The surface that this antibody Fv covered on its target, a DUF6673 domain-containing protein, was almost entirely helical and mixed nonpolar side chains with charged ones. Nothing here was measured: the structures were predicted, and every verdict on binding was inferred from them.

Target sequence, possibly one domain of the protein: MFIWNKEKYPFSILDADTMDKFNAEFVKMLGSLADYEKENSVDGKIYGKGIKEECKIIDAFFNEVLGEGVAEKMFGETYNLADRTSAVKKIYNLTERQLQEEKAKIKEIAKMATGDDKK

Starting design: VH: QVQLVQSGAEVRKPGASVKVSCKASGDSFYYYSYSWVRQAPGQGLEWMGSIIHRFDIAAYAQKFQGRVTITADESTSTAYMELSSLRSEDTAIYYCARSPLSSLVFESWGKGTLVTVSS VL: DIQMTQSPSTLSASIGDRVTITCRASEGIGNFLAWYQQKPGKAPKLLIYKASSLQSGAPSRFSGSGSGTDFTLTISSLQPDDFATYYCQQDYGLHLTFGGGTKLEIK

Predicted starting complex, target first:
């Protein structure tokens, strides 16, 4: 479950289709941000119009990964780039936690299989 | 053309830590990811981890989780890798590399920093 | 992490030979694969990205093919400058891995 502002969104990186889509869309989002900034920055900075465009790029990522219309539910009608940046960090950290938890379960099952005779 | 300038060779004793720097010369540190790849004598390339500075996301290879910390300083356009609890098998050349966000491949490489761990 | 298995580990060939190096991923990675060339004492150099796209400045005798789990680097006519070690690398997600390398030696 991905949680944002007390709302829950179904998400498991351990699902094959979800993993493939997340990886592809994450790379696509990073590339689109980099390409936009390379062509549209002034003195290494972007301005209000650029903030809106980057918000839209991040919104597309969330809509592809979590479902159509999810970005509007998450962020409303605002164009706050800091919120979107935090949300990206949060969902990435969730993928890492889910993978780590699964690895821990596999280790525990293997330990049970080898240690079942211990009492 | 971007240059990745790495800090000089280091010698350490087992159990110590080492911190290697990688200074990017060029237009933008913000638009790229920075990665650390090592190569032990006569061995292959081994990815250690990457940082996407914009999102404050660091990803580490499982082998180095808990021993490696990758950071970035935007004000000096410098990425850092710190490896703790050094062992003799950590003797290697440590490369920094830069990737455009769109492909996560290493387009630019530093010349490498030799780290020698010996008693 | 996705394991990348590269073969052969060492390959001997003559100038003018057609050379093929293979790389297999432990799970599907689409076309998110790169090839690097490394000469002794030097940093690696990007040759191929996205499985089949030739990096700017790389010789046209290099080509890449494959998708999913099986990938191939081909040198159509081996030149003296091509004796080096070659690595594949997957860039599927943020947890990157390299193949073990293929050392291409003069016969």
């Amino acid at each position: 479950m991905f949680i944002w502002n007390k709302e829950k969104y179904p998400f498991s990186i351990l699902d094959a289709d979800t993993m493939d889509k997340f990886n592809a869309e994450f790379v696509k989002m990073l590339g689109s941000l980099a390409d936009y900034e390379k062509e549209n920055s002034v003195d290494g900075k972007i301005y209000g119009k650029g903030i809106k465009e980057e918000c839209k790029i991040i919104d597309a990522f969330f809509n592809e990964v979590l479902g159509e219309g999810v970005a509007e539910k998450m962020f409303g009608e605002t164009y706050n780039l800091a919120d979107r940046t935090s949300a990206v960090k949060k969902i990435y950290n969730l993928t890492e936690r889910q993978l780590q938890e699964e690895k821990a379960k596999i280790k525990e099952i293997a330990k049970m299989a080898t240690g079942d005779d211990k009492k | 053309q971007v240059q990745l300038v790495q800090s000089g060779a280091e010698v350490r004793k087992p159990g110590a830590s080492v911190k290697v720097s990688c200074k990017a010369s060029g237009d933008s540190f913000y638009y790229y990811s920075y990665s650390w790849v090592r190569q032990a004598p006569g061995q292959g390339l081994e990815w250690m981890g990457s940082i996407i500075h914009r999102f404050d996301i660091a990803a580490y290879a499982q082998k180095f989780q808990g021993r490696v910390t990758i950071t970035a300083d935007e004000s000096t356009s410098t990425a850092y890798m710190e490896l703790s609890s050094l062992r003799s098998e950590d003797t290697a050349i440590y490369y920094c590399a830069r990737s455009p966000l769109s492909s996560l491949v290493f387009e630019s490489w530093g010349k490498g920093t030799l780290v020698t761990v010996s008693s | 992490d996705i394991q990348m298995t590269q073969s052969p580990s060492t390959l001997s060939a003559s100038i003018g030979d057609r050379v093929t190096i293979t790389c297999r991923a432990s799970e599907g990675i689409g076309n998110f694969l790169a090839w690097y060339q490394q000469k002794p004492g030097k940093a690696p150099k990007l040759l191929i990205y996205k499985a089949s796209s030739l990096q700017s400045g790389a010789p046209s005798r290099f080509s890449g093919s494959g998708s999913g789990t099986d990938f191939t680097l081909t040198i159509s006519s081996l030149q003296p400058d091509d004796f080096a070690t070659y690595y594949c690398q997957q860039d599927y997600g943020l947890h990157l891995t390299f193949g073990g390398g293929t050392k291409l030696e003069i016969k």

Numbering is sequential along each chain. Antibody residues are marked heavy or light, and unmarked residues belong to the target. Each mutant was built on the working design, the best so far, and compared with it.

The first mutant combined heavy R54I and F55L in CDR-H2. The arginine had packed on Leu33 and formed salt bridges with Glu37 and Glu54, while the phenylalanine lay against Met29, Leu30, Leu33, Thr85 and Val88. The predicted effect was negative. The isoleucine made only glancing contact, and the leucine reached Phe26 but lost Met29, Leu30 and Leu33, probably covering this nonpolar patch less well.

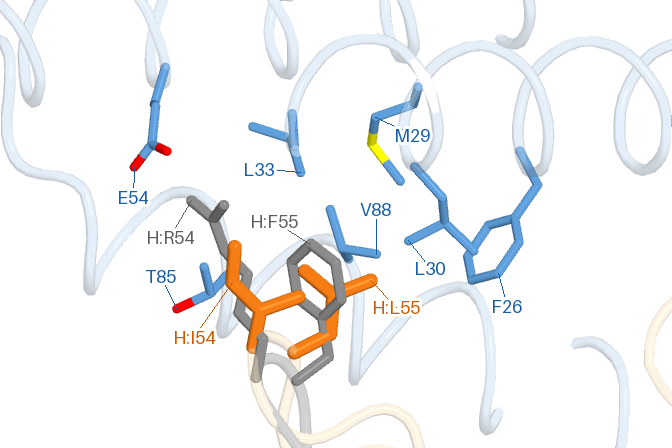
Heavy R54I and F55L near Phe26, Leu30, Leu33 and Glu54, with old side chains gray, new ones orange and target residues blue. Each close-up shows one of several predicted models, with close polar atoms joined by dashes; the text follows the consensus of the predictions, so the two can differ.

Heavy Y31S and F55Y changed that same ring and a tyrosine that packed on Glu37 and hydrogen-bonded to Ser41. This mutant was expected to be a much weaker binder. The serine only grazed Ala34. The new tyrosine bonded to Glu37 but gave up Met29, Thr85 and Val88, suggesting that its hydroxyl drew the ring off the patch.

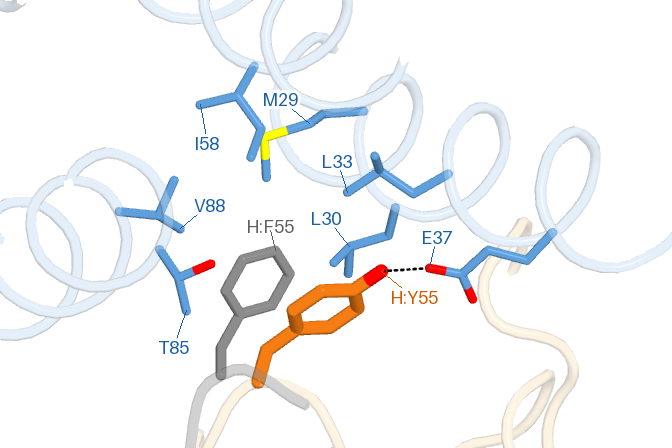
Heavy F55Y with Met29, Leu30, Leu33, Glu37 and Val88.

Heavy Y31G and R54I removed both of the side chains that had tied these positions to Glu37. Predicted binding was about unchanged. Neither replacement made much contact, though heavy Tyr30 gained a hydrogen bond to Glu54. Both old residues seemed dispensable, pointing to heavy position 55 as the likelier source of the earlier losses. The starting design was retained.

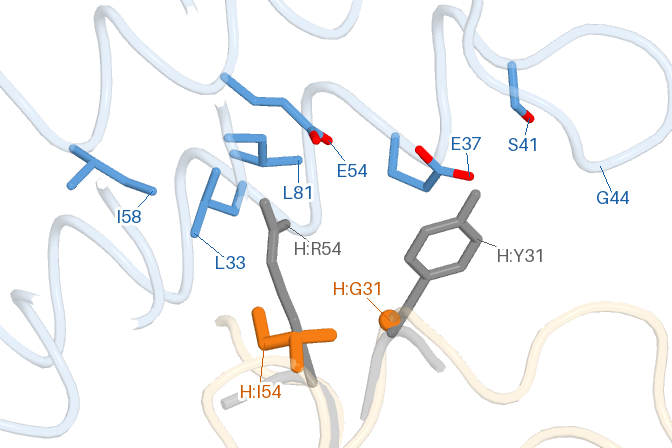
Heavy Y31G and R54I near Leu33, Glu37, Ser41 and Glu54.

Heavy R54I, again removing the arginine's salt bridges, was then joined by light F32M, Y92F and G93L. Light Phe32 had no steady contact, light Tyr92 packed on Asp20 and Asn23 and bonded to the former, and light Gly93 brushed Asn23. The set was predicted to stabilize the complex and became the working design. Light Leu93 packed on Ile13, Phe22 and Asn23, with a backbone hydrogen bond to the target's Tyr92, and light Phe92 rested on Met19 and Asn23. The methionine and isoleucine contributed little contact. Added nonpolar burial by CDR-L3 was a plausible cause, though no mutation was isolated.

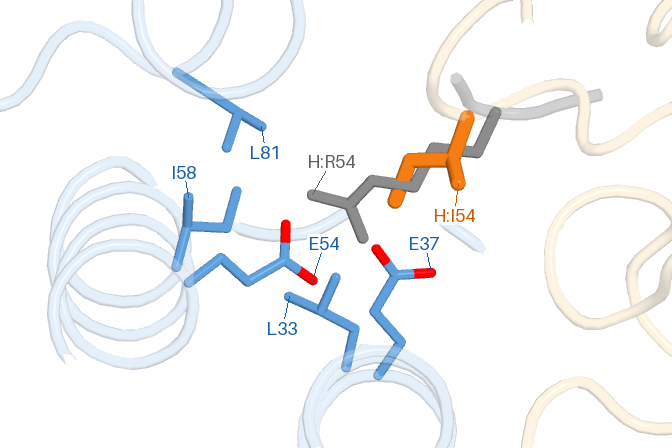
Heavy R54I beside Leu33, Glu37 and Glu54.

Heavy Y30H and I57P replaced a tyrosine resting on Glu37 and an isoleucine resting on Lys89 and Tyr92. The predicted effect was strongly negative, and no reliable binding mode emerged. Proline restricts the backbone and may have distorted CDR-H2, but there were no dependable contacts to confirm this.

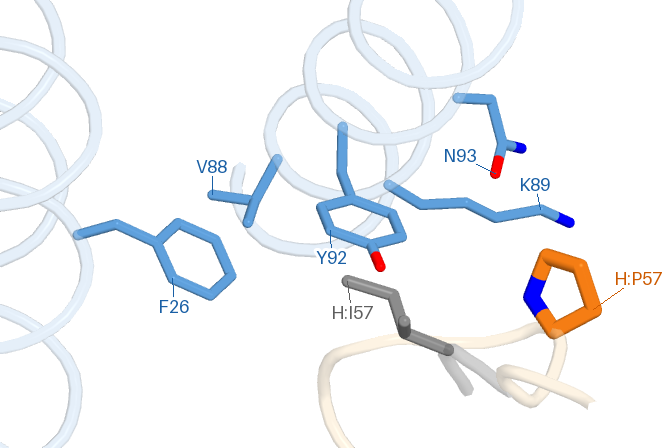
Heavy I57P with Phe26, Lys89 and Tyr92.

Heavy Y31N and F55N put amides in place of the tyrosine, now packed on Glu37 and Lys38 and bonded to their backbone, and the ring on the Leu30 patch. A far weaker binder was expected. The antibody could not be placed with confidence, perhaps because a small polar group suited that patch poorly.

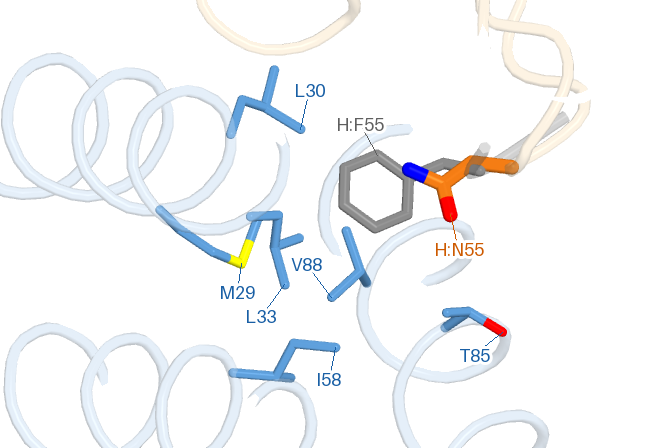
Heavy F55N among Met29, Leu30, Leu33 and Val88.

Heavy F55D and D56E altered the ring and its neighbor, which held Lys89 through a salt bridge and a backbone hydrogen bond. They were predicted to destabilize the complex severely. The binding mode was again uncertain, but burying a carboxylate among nonpolar residues would be costly.

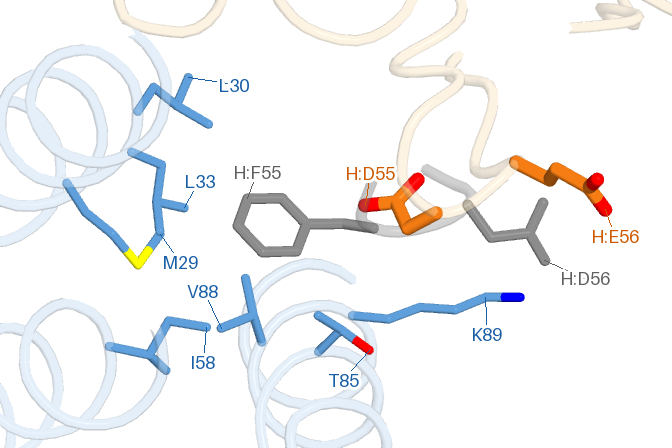
Heavy F55D and D56E, overlaid on the earlier pose, near Leu30, Leu33 and Lys89.

Another mutant carried heavy Y31F, F55Y and L101I with light L93F. The old residues had touched, respectively, Glu37 and Lys38, the Leu30 patch, Leu30 itself, and Ile13, Phe22 and Asn23. Conservative as the mutations looked, their predicted effect was sharply negative. With no trustworthy pose, the cause stayed unresolved, although heavy F55Y had accompanied a large loss before.

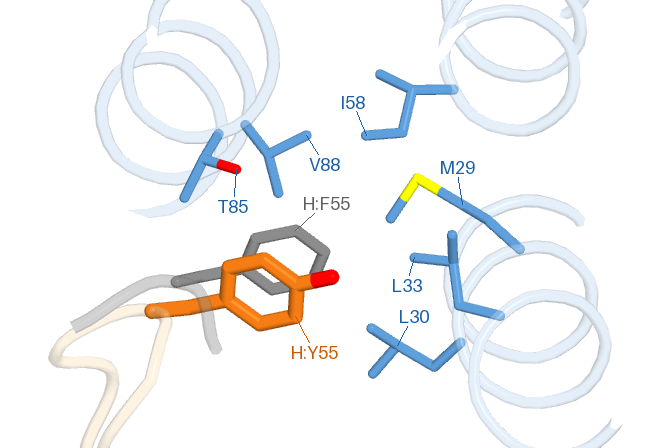
Heavy F55Y with Met29, Leu30, Leu33 and Thr85.

Heavy Y30R and Y31N exchanged the two CDR-H1 tyrosines, both of which lay on Glu37, the second also holding Lys38. This mutant was expected to be a stronger binder and became the working design. The arginine kept the packing and added salt bridges to Glu37 and Glu54, while the asparagine made only faint contact. Heavy Ile57 also gained Phe26, and heavy Gln62 reached Lys103. Charge pairing probably helped, and the tolerance of heavy Y31N here cast suspicion on its earlier partner, F55N.

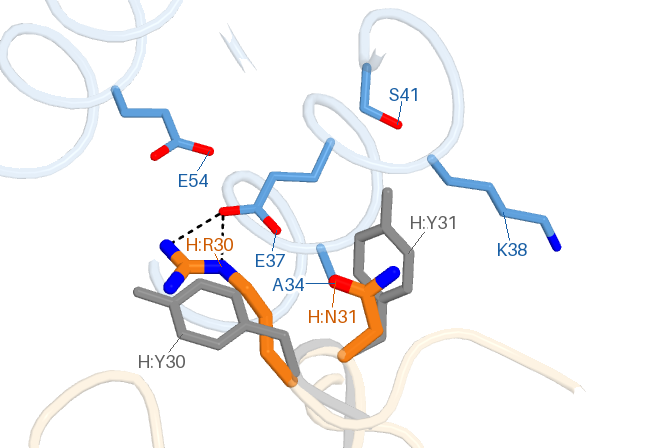
Heavy Y30R and Y31N near Glu37, Lys38 and Glu54.

Heavy I54F and F55L moved the aromatic ring one position back, onto a residue that had merely skimmed Glu37 and Thr85, leaving leucine on the Leu30 patch. The predicted effect was neutral, and the pair was not kept. The new ring packed on Leu33 and Thr85, and the leucine on Phe26, Leu30, Thr85 and Val88. Together they may have replaced what heavy Phe55 had supplied.

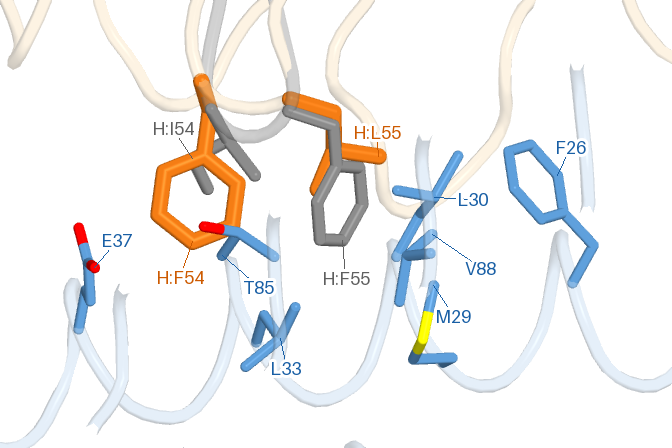
Heavy I54F and F55L with Phe26, Leu30, Leu33 and Thr85.

Heavy R30S and L101N came with light L93R and L94H. They removed the bridges to Glu37 and Glu54 and three leucines: the heavy one on Leu30 and Ala34, light Leu93 on Ile13, Phe22 and Asn23, and light Leu94 on Phe26 and Tyr92. The mutations were predicted to destabilize the complex. The antibody shifted, leaving the serine without a steady partner and the arginine with little contact. The asparagine bonded to Glu37, and the histidine kept only Tyr92. Lost burial and lost charge pairing could both have contributed.

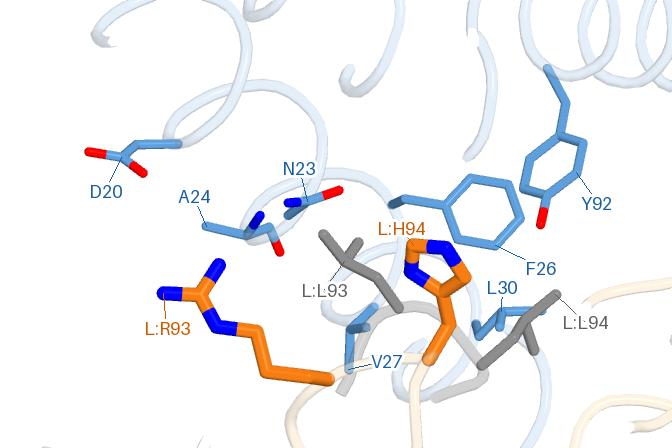
Light L93R and L94H near Asn23, Phe26 and Tyr92, with the old binder overlaid on the new pose.

Heavy F55L, at the Leu30 patch, was next paired with light F92Y, whose phenylalanine lay on Met19 and Asn23. A weaker binder was expected. The leucine gained Phe26 but missed Met29 and Leu33. The tyrosine traded its packing for a hydrogen bond to Asp20, and light Leu93 lost Ile13 and Phe22. One polar bond apparently could not offset the lost nonpolar contacts.

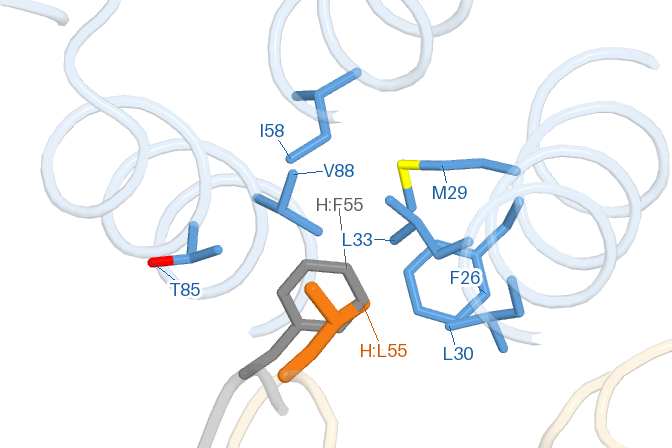
Heavy F55L among Phe26, Met29, Leu30 and Leu33.

Heavy V105A shortened a residue with no steady contact, while light H95R replaced a histidine that packed on and hydrogen-bonded to Glu96. The predicted effect was positive, and both mutations entered the working design. The arginine formed a salt bridge with Glu96, a likely benefit of its dependable positive charge. The alanine made no steady contact, but neighboring heavy Leu104 gained Val27, so an indirect contribution remained possible.

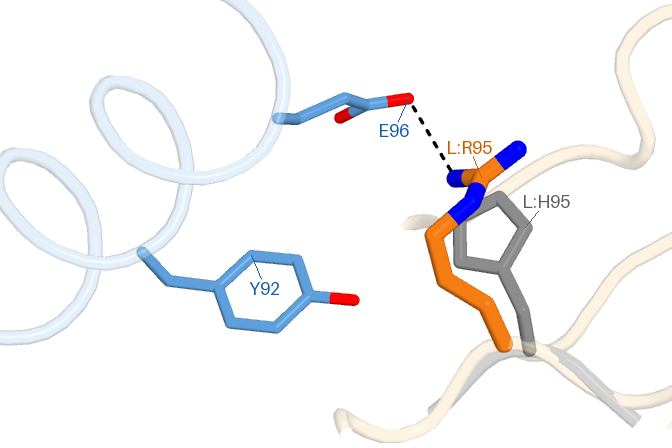
Light H95R beside Tyr92 and Glu96.

Heavy H53L and E107D changed two residues without lasting target contacts. The complex was predicted to be about as stable as before, and neither was adopted. The replacements did not engage the target either, which probably explained the indifference.

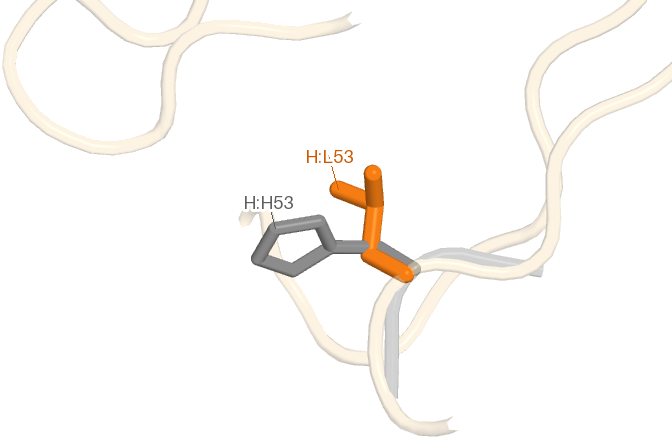
Heavy H53L, with no target residue near enough to be drawn.

Heavy F55A and P100K took the ring off the Leu30 patch and replaced a proline that had no steady partner. The mutant was expected to bind more weakly. The alanine only brushed Leu30 and Lys89, the lysine found no partner, and heavy Leu104 lost Leu30. New contacts from heavy Asn31 to Ala34, Glu37 and Lys38 seemingly did not make up for the uncovered patch.

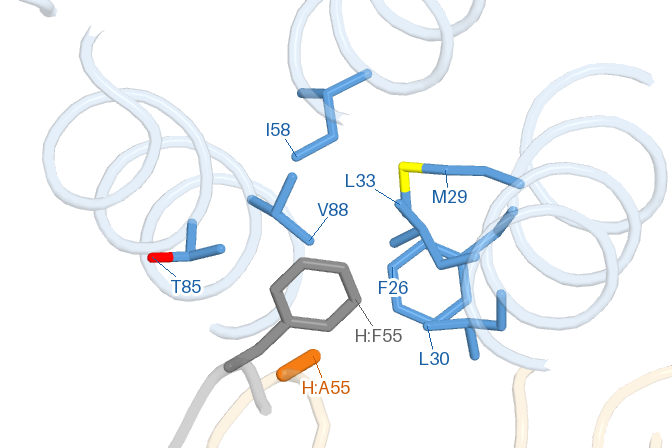
Heavy F55A with Met29, Leu30, Leu33 and Val88.

Heavy R30H, I52V and F55L were combined with light R95N. The arginines had bridged to Glu37 and Glu96, and the isoleucine had joined the ring in packing on Leu30. A large destabilization was predicted. The histidine hydrogen-bonded to Glu37, the asparagine lost Glu96, the valine scarcely reached Leu30, and the leucine held only Leu30 and Thr85. Heavy Leu104 also left Val27 and Leu30. Charge pairing and packing probably suffered together.

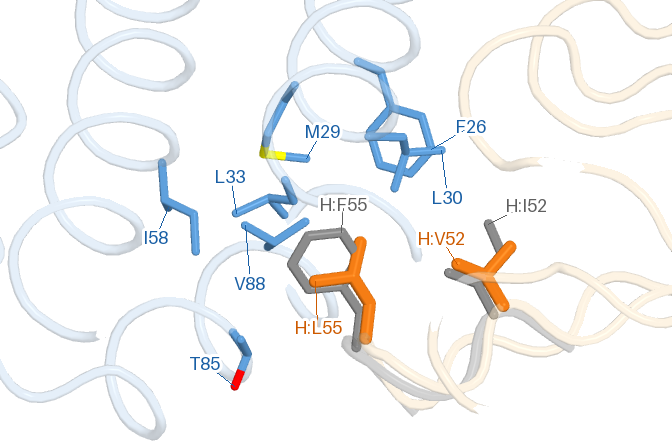
Heavy I52V and F55L near Phe26, Leu30 and Thr85.

Heavy I54Y, D56W and S102Q, with light L93Y, enlarged four side chains. The isoleucine had skimmed Leu30, Leu33 and Thr85, and the serine Gly31, Ala34 and Asp35. The aspartate had bridged to Lys89, and the leucine had packed on Ile13, Phe22 and Asn23. The predicted effect was strongly negative. Heavy Tyr54 and Gln102 bonded to Glu54 and Asp35, but the tryptophan kept only a backbone bond to Lys89. Light Tyr93 lay on Asn23 and Leu99, away from Ile13 and Phe22, and heavy Leu104 and light Phe92 lost packing too. The added bulk may have disturbed the fit.

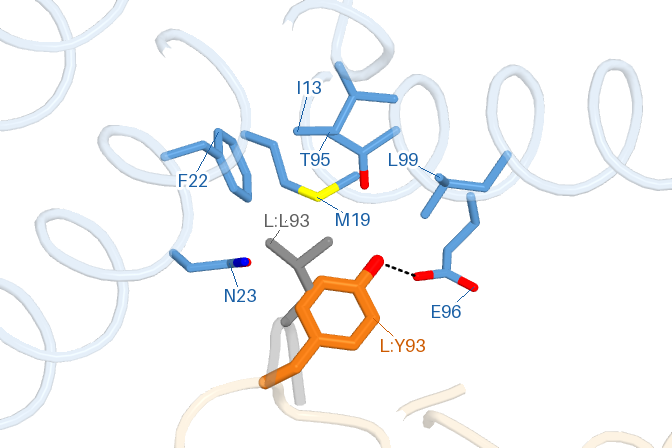
Light L93Y among Ile13, Phe22, Asn23 and Leu99.

The best design overall carried heavy Y30R, Y31N, R54I and V105A with light F32M, Y92F, G93L and H95R. It had a confidently modelled interface and was expected to be a much stronger binder than the start.

Final design: VH: QVQLVQSGAEVRKPGASVKVSCKASGDSFRNYSYSWVRQAPGQGLEWMGSIIHIFDIAAYAQKFQGRVTITADESTSTAYMELSSLRSEDTAIYYCARSPLSSLAFESWGKGTLVTVSS VL: DIQMTQSPSTLSASIGDRVTITCRASEGIGNMLAWYQQKPGKAPKLLIYKASSLQSGAPSRFSGSGSGTDFTLTISSLQPDDFATYYCQQDFLLRLTFGGGTKLEIK

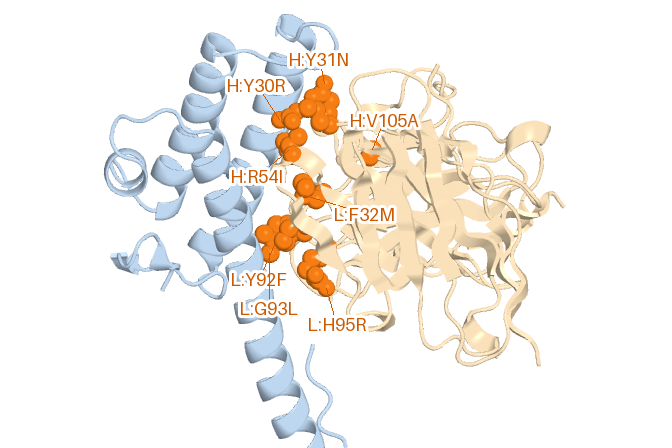
The final complex, with the target pale blue, the binder pale orange and side chains that differ from the start as orange spheres.

The predictions favored broad nonpolar contact flanked by matched charges, although the mutations were always tested in groups. Heavy Phe55 covered Met29, Leu30, Leu33, Thr85 and Val88, supported by aliphatic residues at heavy 52, 101 and 104 around Leu30 and at heavy 57 on Lys89 and Tyr92. In the light chain, the preferred set was Phe92 on Met19, Leu93 on Ile13 and Phe22, and Leu94 on Phe26 and the target's Tyr92. The favored charges were heavy Arg30 for Glu37, heavy Asp56 for Lys89 and light Arg95 for Glu96. Heavy 31 and 54 tolerated varied side chains. The models argued against polar or tiny residues at heavy 55, against leucine there without a neighboring ring at heavy 54, and against trading nonpolar packing or salt bridges for isolated hydrogen bonds. More tentatively, they disfavored proline at heavy 57 and aromatic or charged residues at light 93.